# A Nanobody on the Face of a Staphylococcal Nudix Domain

## The covered surface

The surface covered by this binder is a mixed one: exposed strands carrying hydrophobic and aromatic side chains, flanked by loops that are mostly polar. It belongs to a Nudix hydrolase domain-containing protein from Staphylococcus, and the sequence used may be one domain of that protein. The binder is a nanobody, a single antibody domain that makes contact mainly through three loops, CDR1, CDR2 and CDR3. Nothing here was measured: the structures and the effects of mutations alike are computed by a structure prediction model.

Target sequence: MKELKVVYALITNSHDEVLLVLNRDNNEWSLPGGKVERQETLECALKREVYEETGLSCEVGDVVSINEAQSSHYQLHTLFIMFKATINNTEIKTQMMEEIKDVQWFTIKQADQLLTYYEHSLYQFLTNHATYYDEGILE

Starting binder sequence: QVQLVESGGGLVQAGGSLRLSCAASGIIFNEMNLAWYRQDPGKQRALVARIKSDGITKYDDSVKGRFTISRDNAKNTVHLQMNSLKPEDTAVYYCNAHDIMLLLNYWGQGTQVTVSS

Computed backbone of the complex, before any changes:
Amino acid sequence: MKELKVVYALITNSHDEVLLVLNRDNNEWSLPGGKVERQETLECALKREVYEETGLSCEVGDVVSINEAQSSHYQLHTLFIMFKATINNTEIKTQMMEEIKDVQWFTIKQADQLLTYYEHSLYQFLTNHATYYDEGILE
Amino acid sequence: QVQLVESGGGLVQAGGSLRLSCAASGIIFNEMNLAWYRQDPGKQRALVARIKSDGITKYDDSVKGRFTISRDNAKNTVHLQMNSLKPEDTAVYYCNAHDIMLLLNYWGQGTQVTVSS
């Protein structure tokens, strides 16, 4: 079974709003994120995905959630890692116009309504933390 | 093309029963978490019942003991058996399929359930 990692970002601002992206293919809002590529760290993948989808540069914070699934159909074992992240700039401009229809800030209450597949409010995730640390390349 | 088609809604007197069905196509049904949601006018959709791919179920407290969710992976259907119906169960009911691997939700068009006193 092939191994895959997916990262996604819980980005908040000073008004307690969360940044979501609207996917063109299915017209569903989601947290910014995507697959970790070969030889990428989780941090590099998250920064890349956030930039590609929203045009924002971010600083990666703590891990706030991990979930995993194994698919017999896809022959994949996927680890999903949600990070808290903060933005360095405010000009939203997706680099992926063919895949991202819109990027907007929502209150956490609004975001909970749009992300109906989570069992818990995003407020719960915002109170979680685990330190992420990149040990680098060891030689 | 993904399709979720609900059926089995309608008008029923209090104390009666209905069985909602949802037929799915274009998804990997056995890997989906399946659910029924309800929506009242002017309100958000609320979870009524969910059944995971491994068969584990969850129910809203207001329907426990009265409603039963089930799935038939051979026929790609999910059902909601609704017993001892009350007027407050009146709503539009939606079938939902959640693909954890693709981070996608699929929704049906909804079916009206009306419980008269």

Residues are numbered sequentially along each chain as shown, not by an antibody numbering scheme.

In the starting model, binder CDR1 met the target's S71–Y74 segment, where E31 formed hydrogen bonds. CDR3 crossed the strands, with M101 set among the target's A69, S71, Y74 and L76, and I100 and L103 against F80. At the rim, R50 of CDR2 paired with the target's E119. This starting design was the first baseline.

## The CDR1 tip at H73 and Y74

The first mutation was I28L. In the baseline, I28 sat in CDR1 and rested against the target's H73 and Y74. Binding to the target after I28L was predicted to be reduced, so the baseline stayed as it was. L28 still met H73 and Y74, but nearby E31 lost its hydrogen bond to the backbone of S72. Leucine matches isoleucine in size and hydrophobicity, so the difference probably lay in side-chain shape.

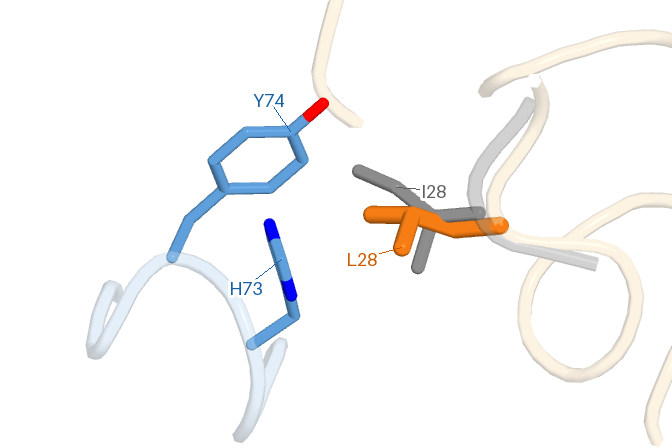
Close-up of I28L, with the old side chain in gray, the new one in orange and the target's H73 and Y74 in blue. In every panel, a dashed line is a polar contact in that particular model; the text counts only contacts that most of the models share.

The next mutant combined I28F + D99G. I28 was the same CDR1 contact with the target's H73 and Y74, while D99, in CDR3, only grazed Y74. With I28F + D99G engineered in, the binder was expected to be a much looser partner for the target, and the baseline was kept. Neither new residue was placed reliably enough for its contacts to be read. Phenylalanine's extra bulk may have fitted poorly, but glycine also removed a side chain, and the pair cannot be separated.

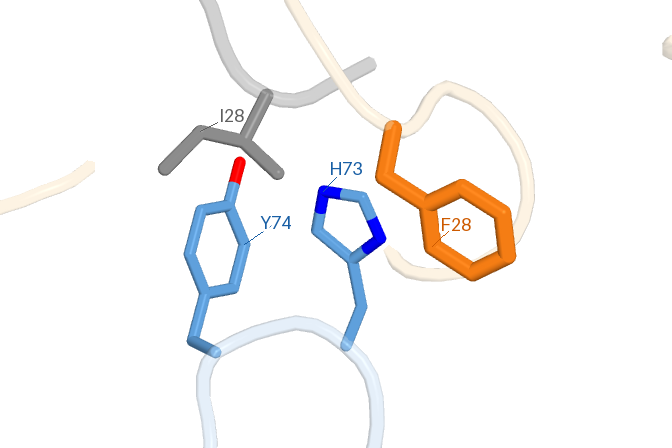
Close-up of I28F beside the target's H73 and Y74.

## The CDR3 arm near F80 and N26

L103R + L104R changed two neighboring CDR3 residues. L103 lay against the target's F80, and L104 made only slight contact with N26. The mutant was predicted to engage the target more tightly than the baseline did, and it became the new baseline. R103 now lay along both Y8 and F80, and R104 settled against N26. Arginine's length and positive charge plausibly suited a patch that offers aromatic rings and, close by, the acidic D25. The two mutations share the credit.

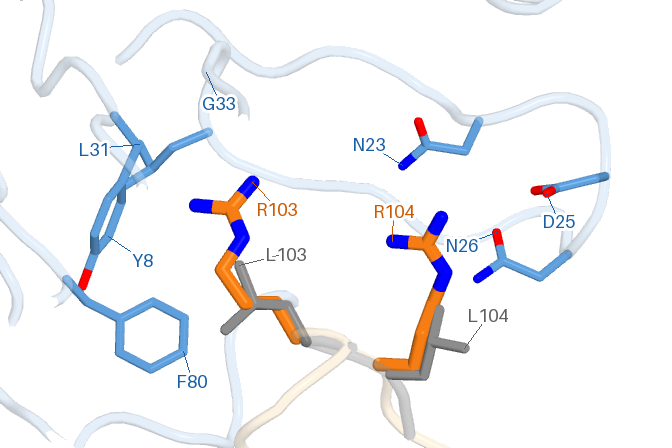
Close-up of L103R + L104R among target residues including Y8, D25, N26 and F80.

R103F + R104K then altered both of those positions again. R103 was in contact with the target's Y8 and F80, R104 with N26. In the model, the double mutation rendered the binder less sticky toward the target, and both arginines were retained. F103 kept its contacts with Y8 and F80, whereas K104 touched D25 and N26 only lightly. The loss may reflect the missing charge at 103, the weaker contact at 104, or both.

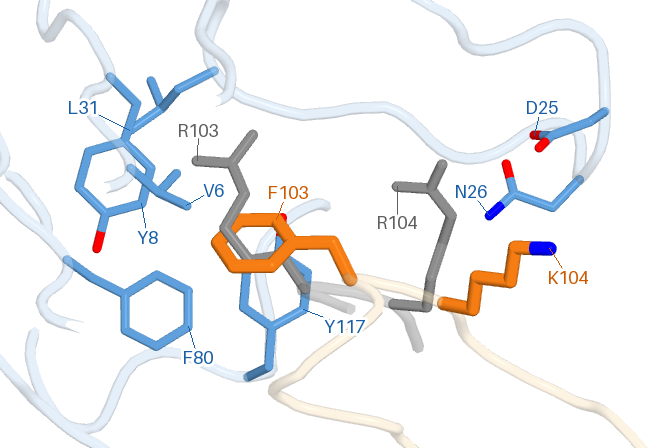
Close-up of R103F + R104K, with target residues including Y8, D25, N26 and F80.

R104N tested one of these positions alone, replacing the arginine that lay against the target's N26. Binding after R104N was predicted to be reduced, and the baseline did not change. N104 did form a hydrogen bond with N26. Asparagine is shorter and uncharged, however, and that bond probably did not make up for the lost reach and positive charge.

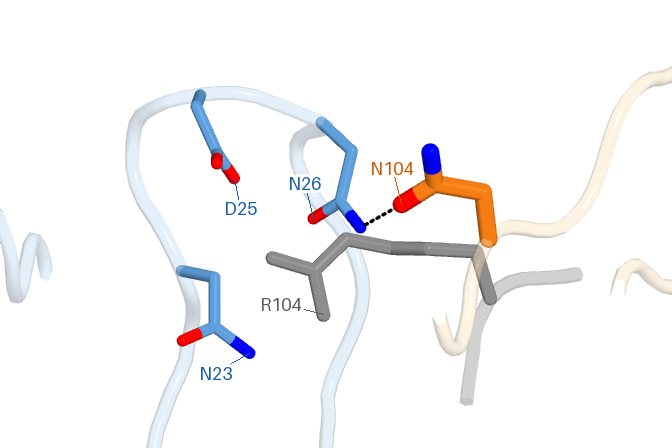
Close-up of R104N near the target's N23, D25 and N26.

L102F + R104N paired the same substitution with one at L102, a CDR3 residue resting against the target's Y74. The prediction made this mutant a looser partner for the target than the baseline, which was again kept. F102 reached L76 as well as Y74, and N105 came to lie against E28, but M101 lost its contact with Y74 and N104 only brushed N26. Since R104N had lowered predicted binding by itself, it probably contributed here; the separate effect of L102F remains unknown.

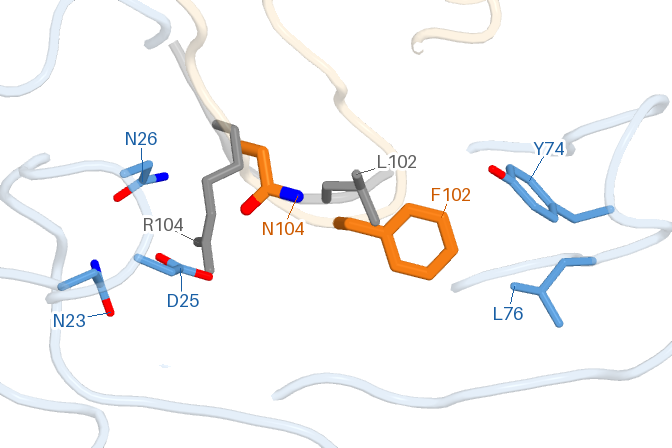
Close-up of L102F + R104N, with the target's N23, D25, N26, Y74 and L76.

## CDR1 along the S71–Y74 segment

I28P returned to the CDR1 tip, where I28 still lay against the target's H73 and Y74. The mutant was predicted to engage the target more tightly than the baseline did, and so replaced it. The new baseline therefore carried P28, R103 and R104. P28 touched the same two residues as before. The gains appeared elsewhere: D99 formed a hydrogen bond with Y74 and lay against it, and N105 formed a hydrogen bond with E28. Proline's rigidity may have steadied the loop, though the contacts do not prove it.

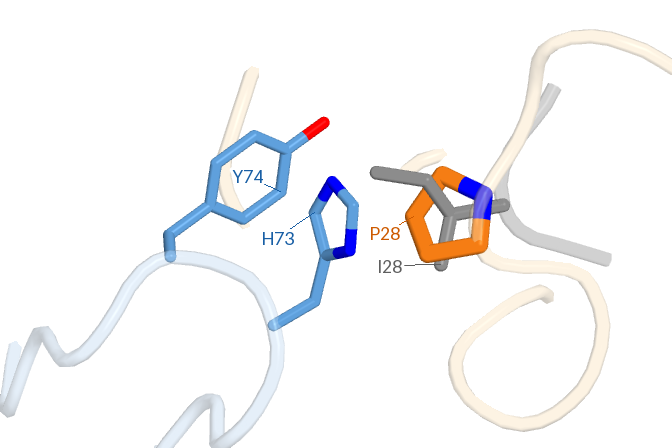
Close-up of I28P beside the target's H73 and Y74.

E31H replaced the most heavily hydrogen-bonded residue of CDR1. E31 bonded to the target's S71 and to the backbone of S72 and H73, and it also lay against S71 and H73. The mutation was modelled as making the binder far less sticky toward the target, so E31 stayed. H31 only skimmed S71, S72 and H73. R50 gained a hydrogen bond to the backbone of Y118, but Y37, Q44 and R104 lost contacts with T116, Q113 and N26. Histidine lacks glutamate's negatively charged group and probably could not replace its hydrogen bonds.

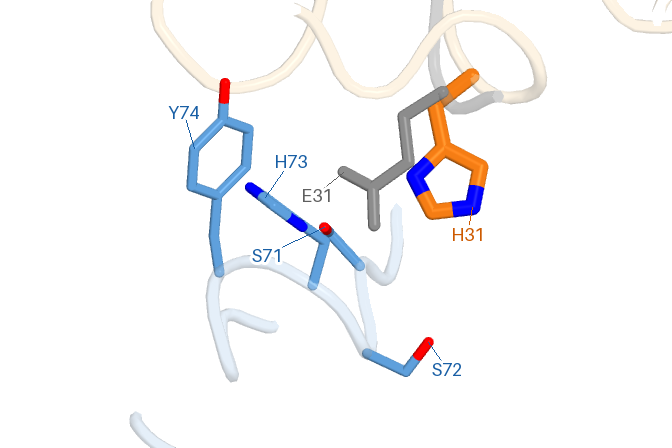
Close-up of E31H, with the target's S71, S72, H73 and Y74.

## The CDR2 rim at E119

K52R + T57I moved to CDR2. K52 made slight contact with the target's E119, and T57 had no consistent contact with the target. Binding after this pair was predicted to be essentially unchanged, and the baseline stood. R52 formed a salt bridge with E119, while I57 remained without a lasting contact. A salt bridge must repay the cost of pulling charged groups away from water, which may be why this one brought no visible gain.

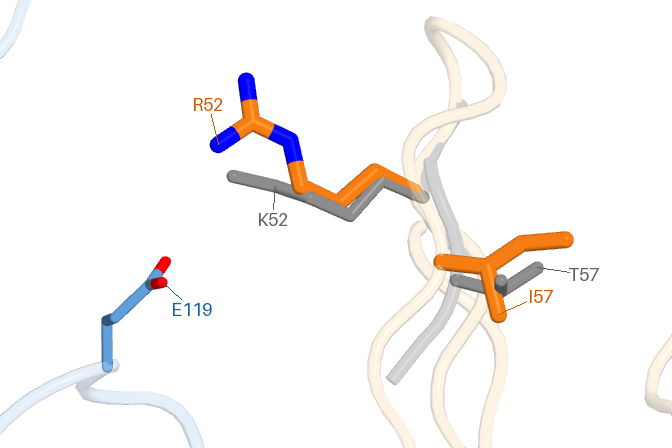
Close-up of K52R + T57I near the target's E119.

P28Q + R50K joined a CDR1 change to one in CDR2. P28 rested against the target's H73 and Y74; R50 lightly touched Y118 and E119. With both mutations engineered in, the binder was expected to be a much looser partner for the target, and neither was carried forward. Q28 formed a hydrogen bond with H73 but lost Y74, and K50 formed a salt bridge with E119. Farther away, R104 lost N26 and N105 lost its hydrogen bond to E28. Glutamine is more flexible than proline and may have held the loop less firmly, but the share due to R50K is unknown.

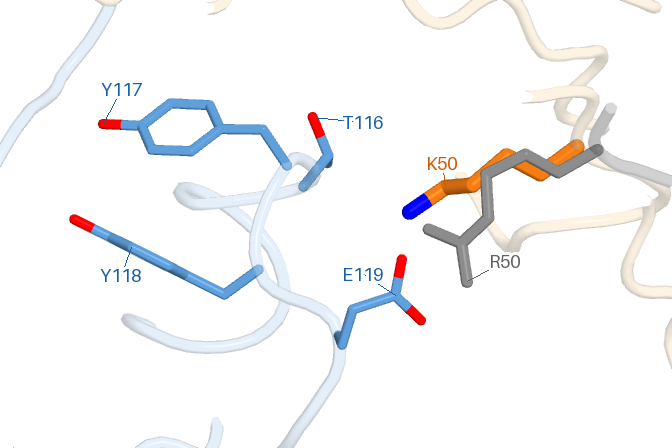
Close-up of R50K, with the target's T116, Y117, Y118 and E119.

## The CDR3 center and its CDR1 neighbors

P28T + M101Q changed the CDR1 tip together with the center of CDR3. P28 lay against the target's H73 and Y74, and M101 was set among A69, S71, Y74 and L76. The mutant was predicted to engage the target far less tightly than the baseline did, and the baseline remained. T28 had no lasting contact. Q101 gained a hydrogen bond with T78 but lost A69, and E31 no longer lay against H73. A polar glutamine probably suited this partly hydrophobic pocket less well than methionine, although P28T may have done as much harm.

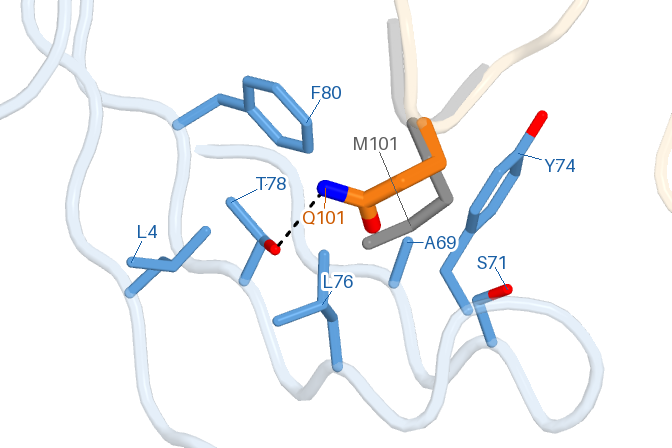
Close-up of M101Q among target residues including A69, S71, Y74, L76 and T78.

D99M + I100V altered adjacent CDR3 residues. D99 formed a hydrogen bond with the target's Y74 and lay against it, while I100 lightly touched A69 and F80. In the model, the pair rendered the binder far less sticky toward the target, and it was not adopted. M99 still lay against Y74, and V100 touched the same residues as I100. L102 lost Y74, R104 lost N26, and N105 lost its hydrogen bond to E28. Methionine's uncharged side chain could not replace the aspartate's hydrogen bond, a likely part of the cost.

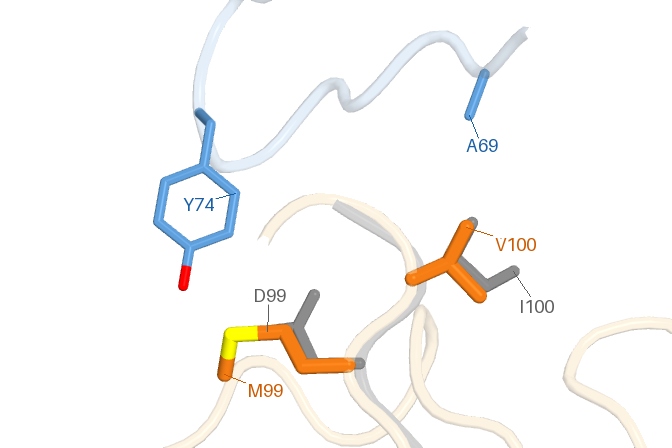
Close-up of D99M + I100V near the target's A69 and Y74.

E31D + R103K kept the charge at both positions while changing the side chains. E31 held the target's S71 and the backbone of S72 and H73; R103 lay against Y8 and F80 and formed a hydrogen bond with Y118. Binding after the double mutation was predicted to be greatly reduced, and the baseline persisted. D31 retained only the hydrogen bond to S71, and K103 only the contact with F80. Aspartate is shorter than glutamate and probably fell short of the S72 and H73 backbone, but the effect of R103K cannot be separated out.

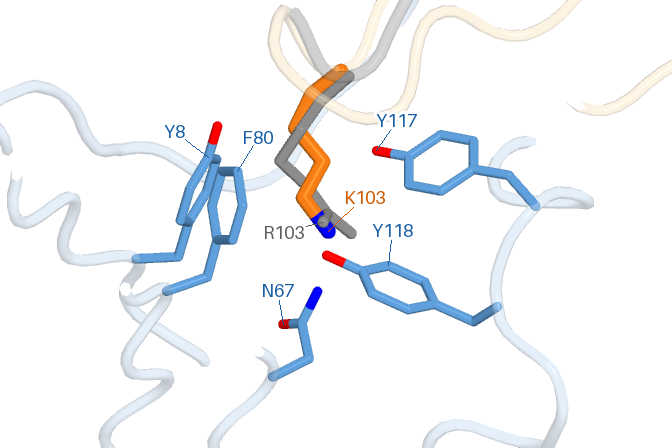
Close-up of R103K, with target residues including Y8, F80, Y117 and Y118.

P28I + R103G restored the earlier isoleucine and removed the side chain at 103. P28 lay against the target's H73 and Y74, and R103 met Y8, F80 and Y118. The prediction made this mutant a looser partner for the target, and the baseline was kept. I28 still touched H73 and Y74, but D99 lost both its hydrogen bond and its packing with Y74. G103 only grazed N26, R104 lost N26, and I100 gained F80. Glycine has no side chain to span Y8 and F80, a probable cost added to that of undoing P28.

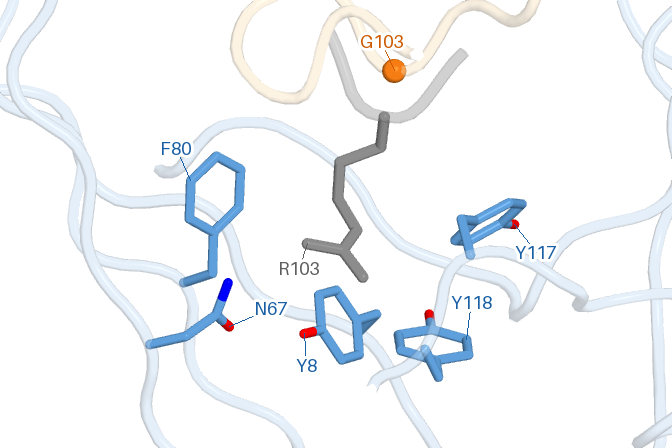
Close-up of R103G, with target residues including Y8, F80, Y117 and Y118.

R103L + N105D changed two more CDR3 contacts. R103 touched the target's Y8 and F80 and bonded to Y118, while N105 lay against E28 and formed a hydrogen bond with it. The mutant was predicted to engage the target less tightly than the baseline did, so neither mutation was kept. L103 still lay against Y8 and F80 but lost the bond to Y118. D105 left E28 for Y117, and R104 lost N26. Repulsion between two negative charges may explain D105's departure from E28, though the two mutations cannot be weighed separately.

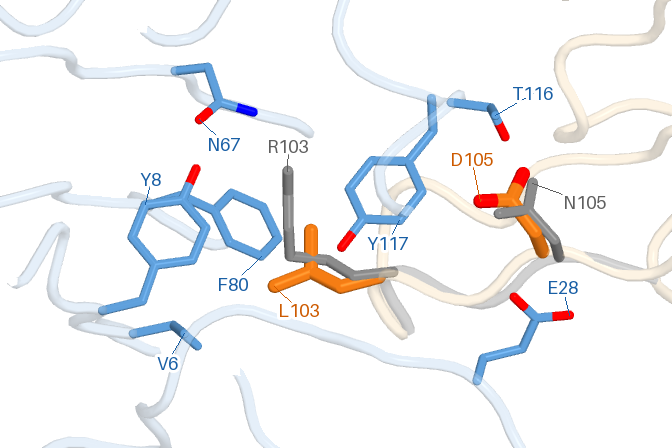
Close-up of R103L + N105D, with target residues including Y8, E28, F80 and Y117.

## E119 revisited

K52R was also tested alone, at the CDR2 lysine that lightly touched the target's E119. In the model, it left the binder about as sticky toward the target as before, and the baseline was unchanged. R52 again formed a salt bridge with E119. The match with the earlier pair suggests that T57I had added little, and that this charge contact was worth little by itself.

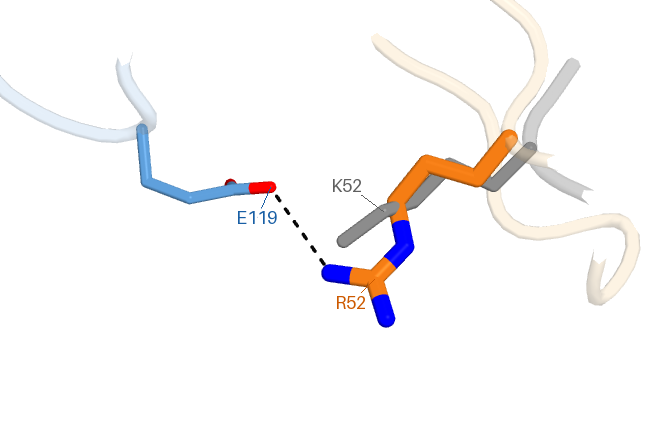
Close-up of K52R near the target's E119.

The overall best design was therefore the starting binder with I28P + L103R + L104R. It was predicted to bind far better than the start, through an interface modelled with moderate confidence. In that model R104 also formed a salt bridge with the target's D25.

Final binder sequence: QVQLVESGGGLVQAGGSLRLSCAASGIPFNEMNLAWYRQDPGKQRALVARIKSDGITKYDDSVKGRFTISRDNAKNTVHLQMNSLKPEDTAVYYCNAHDIMLRRNYWGQGTQVTVSS

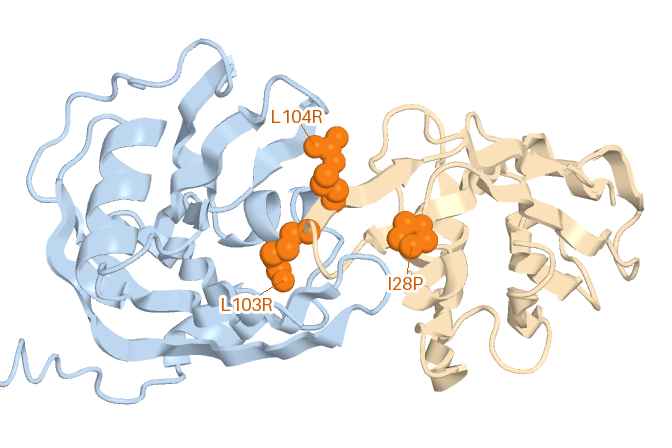
The whole final complex, with the target in pale blue, the binder in pale orange and the side chains that differ from the start as orange spheres.

## What this target wants from a binder

The predictions favor a CDR1 that is compact at its tip and acidic at its center. At position 28, proline was preferred to isoleucine, and isoleucine to leucine; phenylalanine, glutamine and threonine appeared only in pairs that did worse. At 31, glutamate is favored for its hydrogen bonds along S71–H73. Histidine alone was much worse, and the shorter aspartate failed in company with R103K.

In CDR3, the predictions favor arginine at 103 and 104, facing Y8, F80, Y118, D25 and N26. The evidence is firmer at 104, where asparagine alone was worse; every replacement of R103 came with a second mutation. Aspartate at 99, methionine at 101 and asparagine at 105 are also favored, facing Y74, the A69–L76 pocket and E28, but more cautiously, because their substitutes were tested only in pairs.

What to avoid follows from the same results: losing E31's hydrogen bonds, shortening R104 and, more tentatively, placing a negative charge beside E28 or a polar side chain in the methionine pocket. Extra charge pairing with E119 from position 52 is tolerated, but the predictions give no reason to seek it.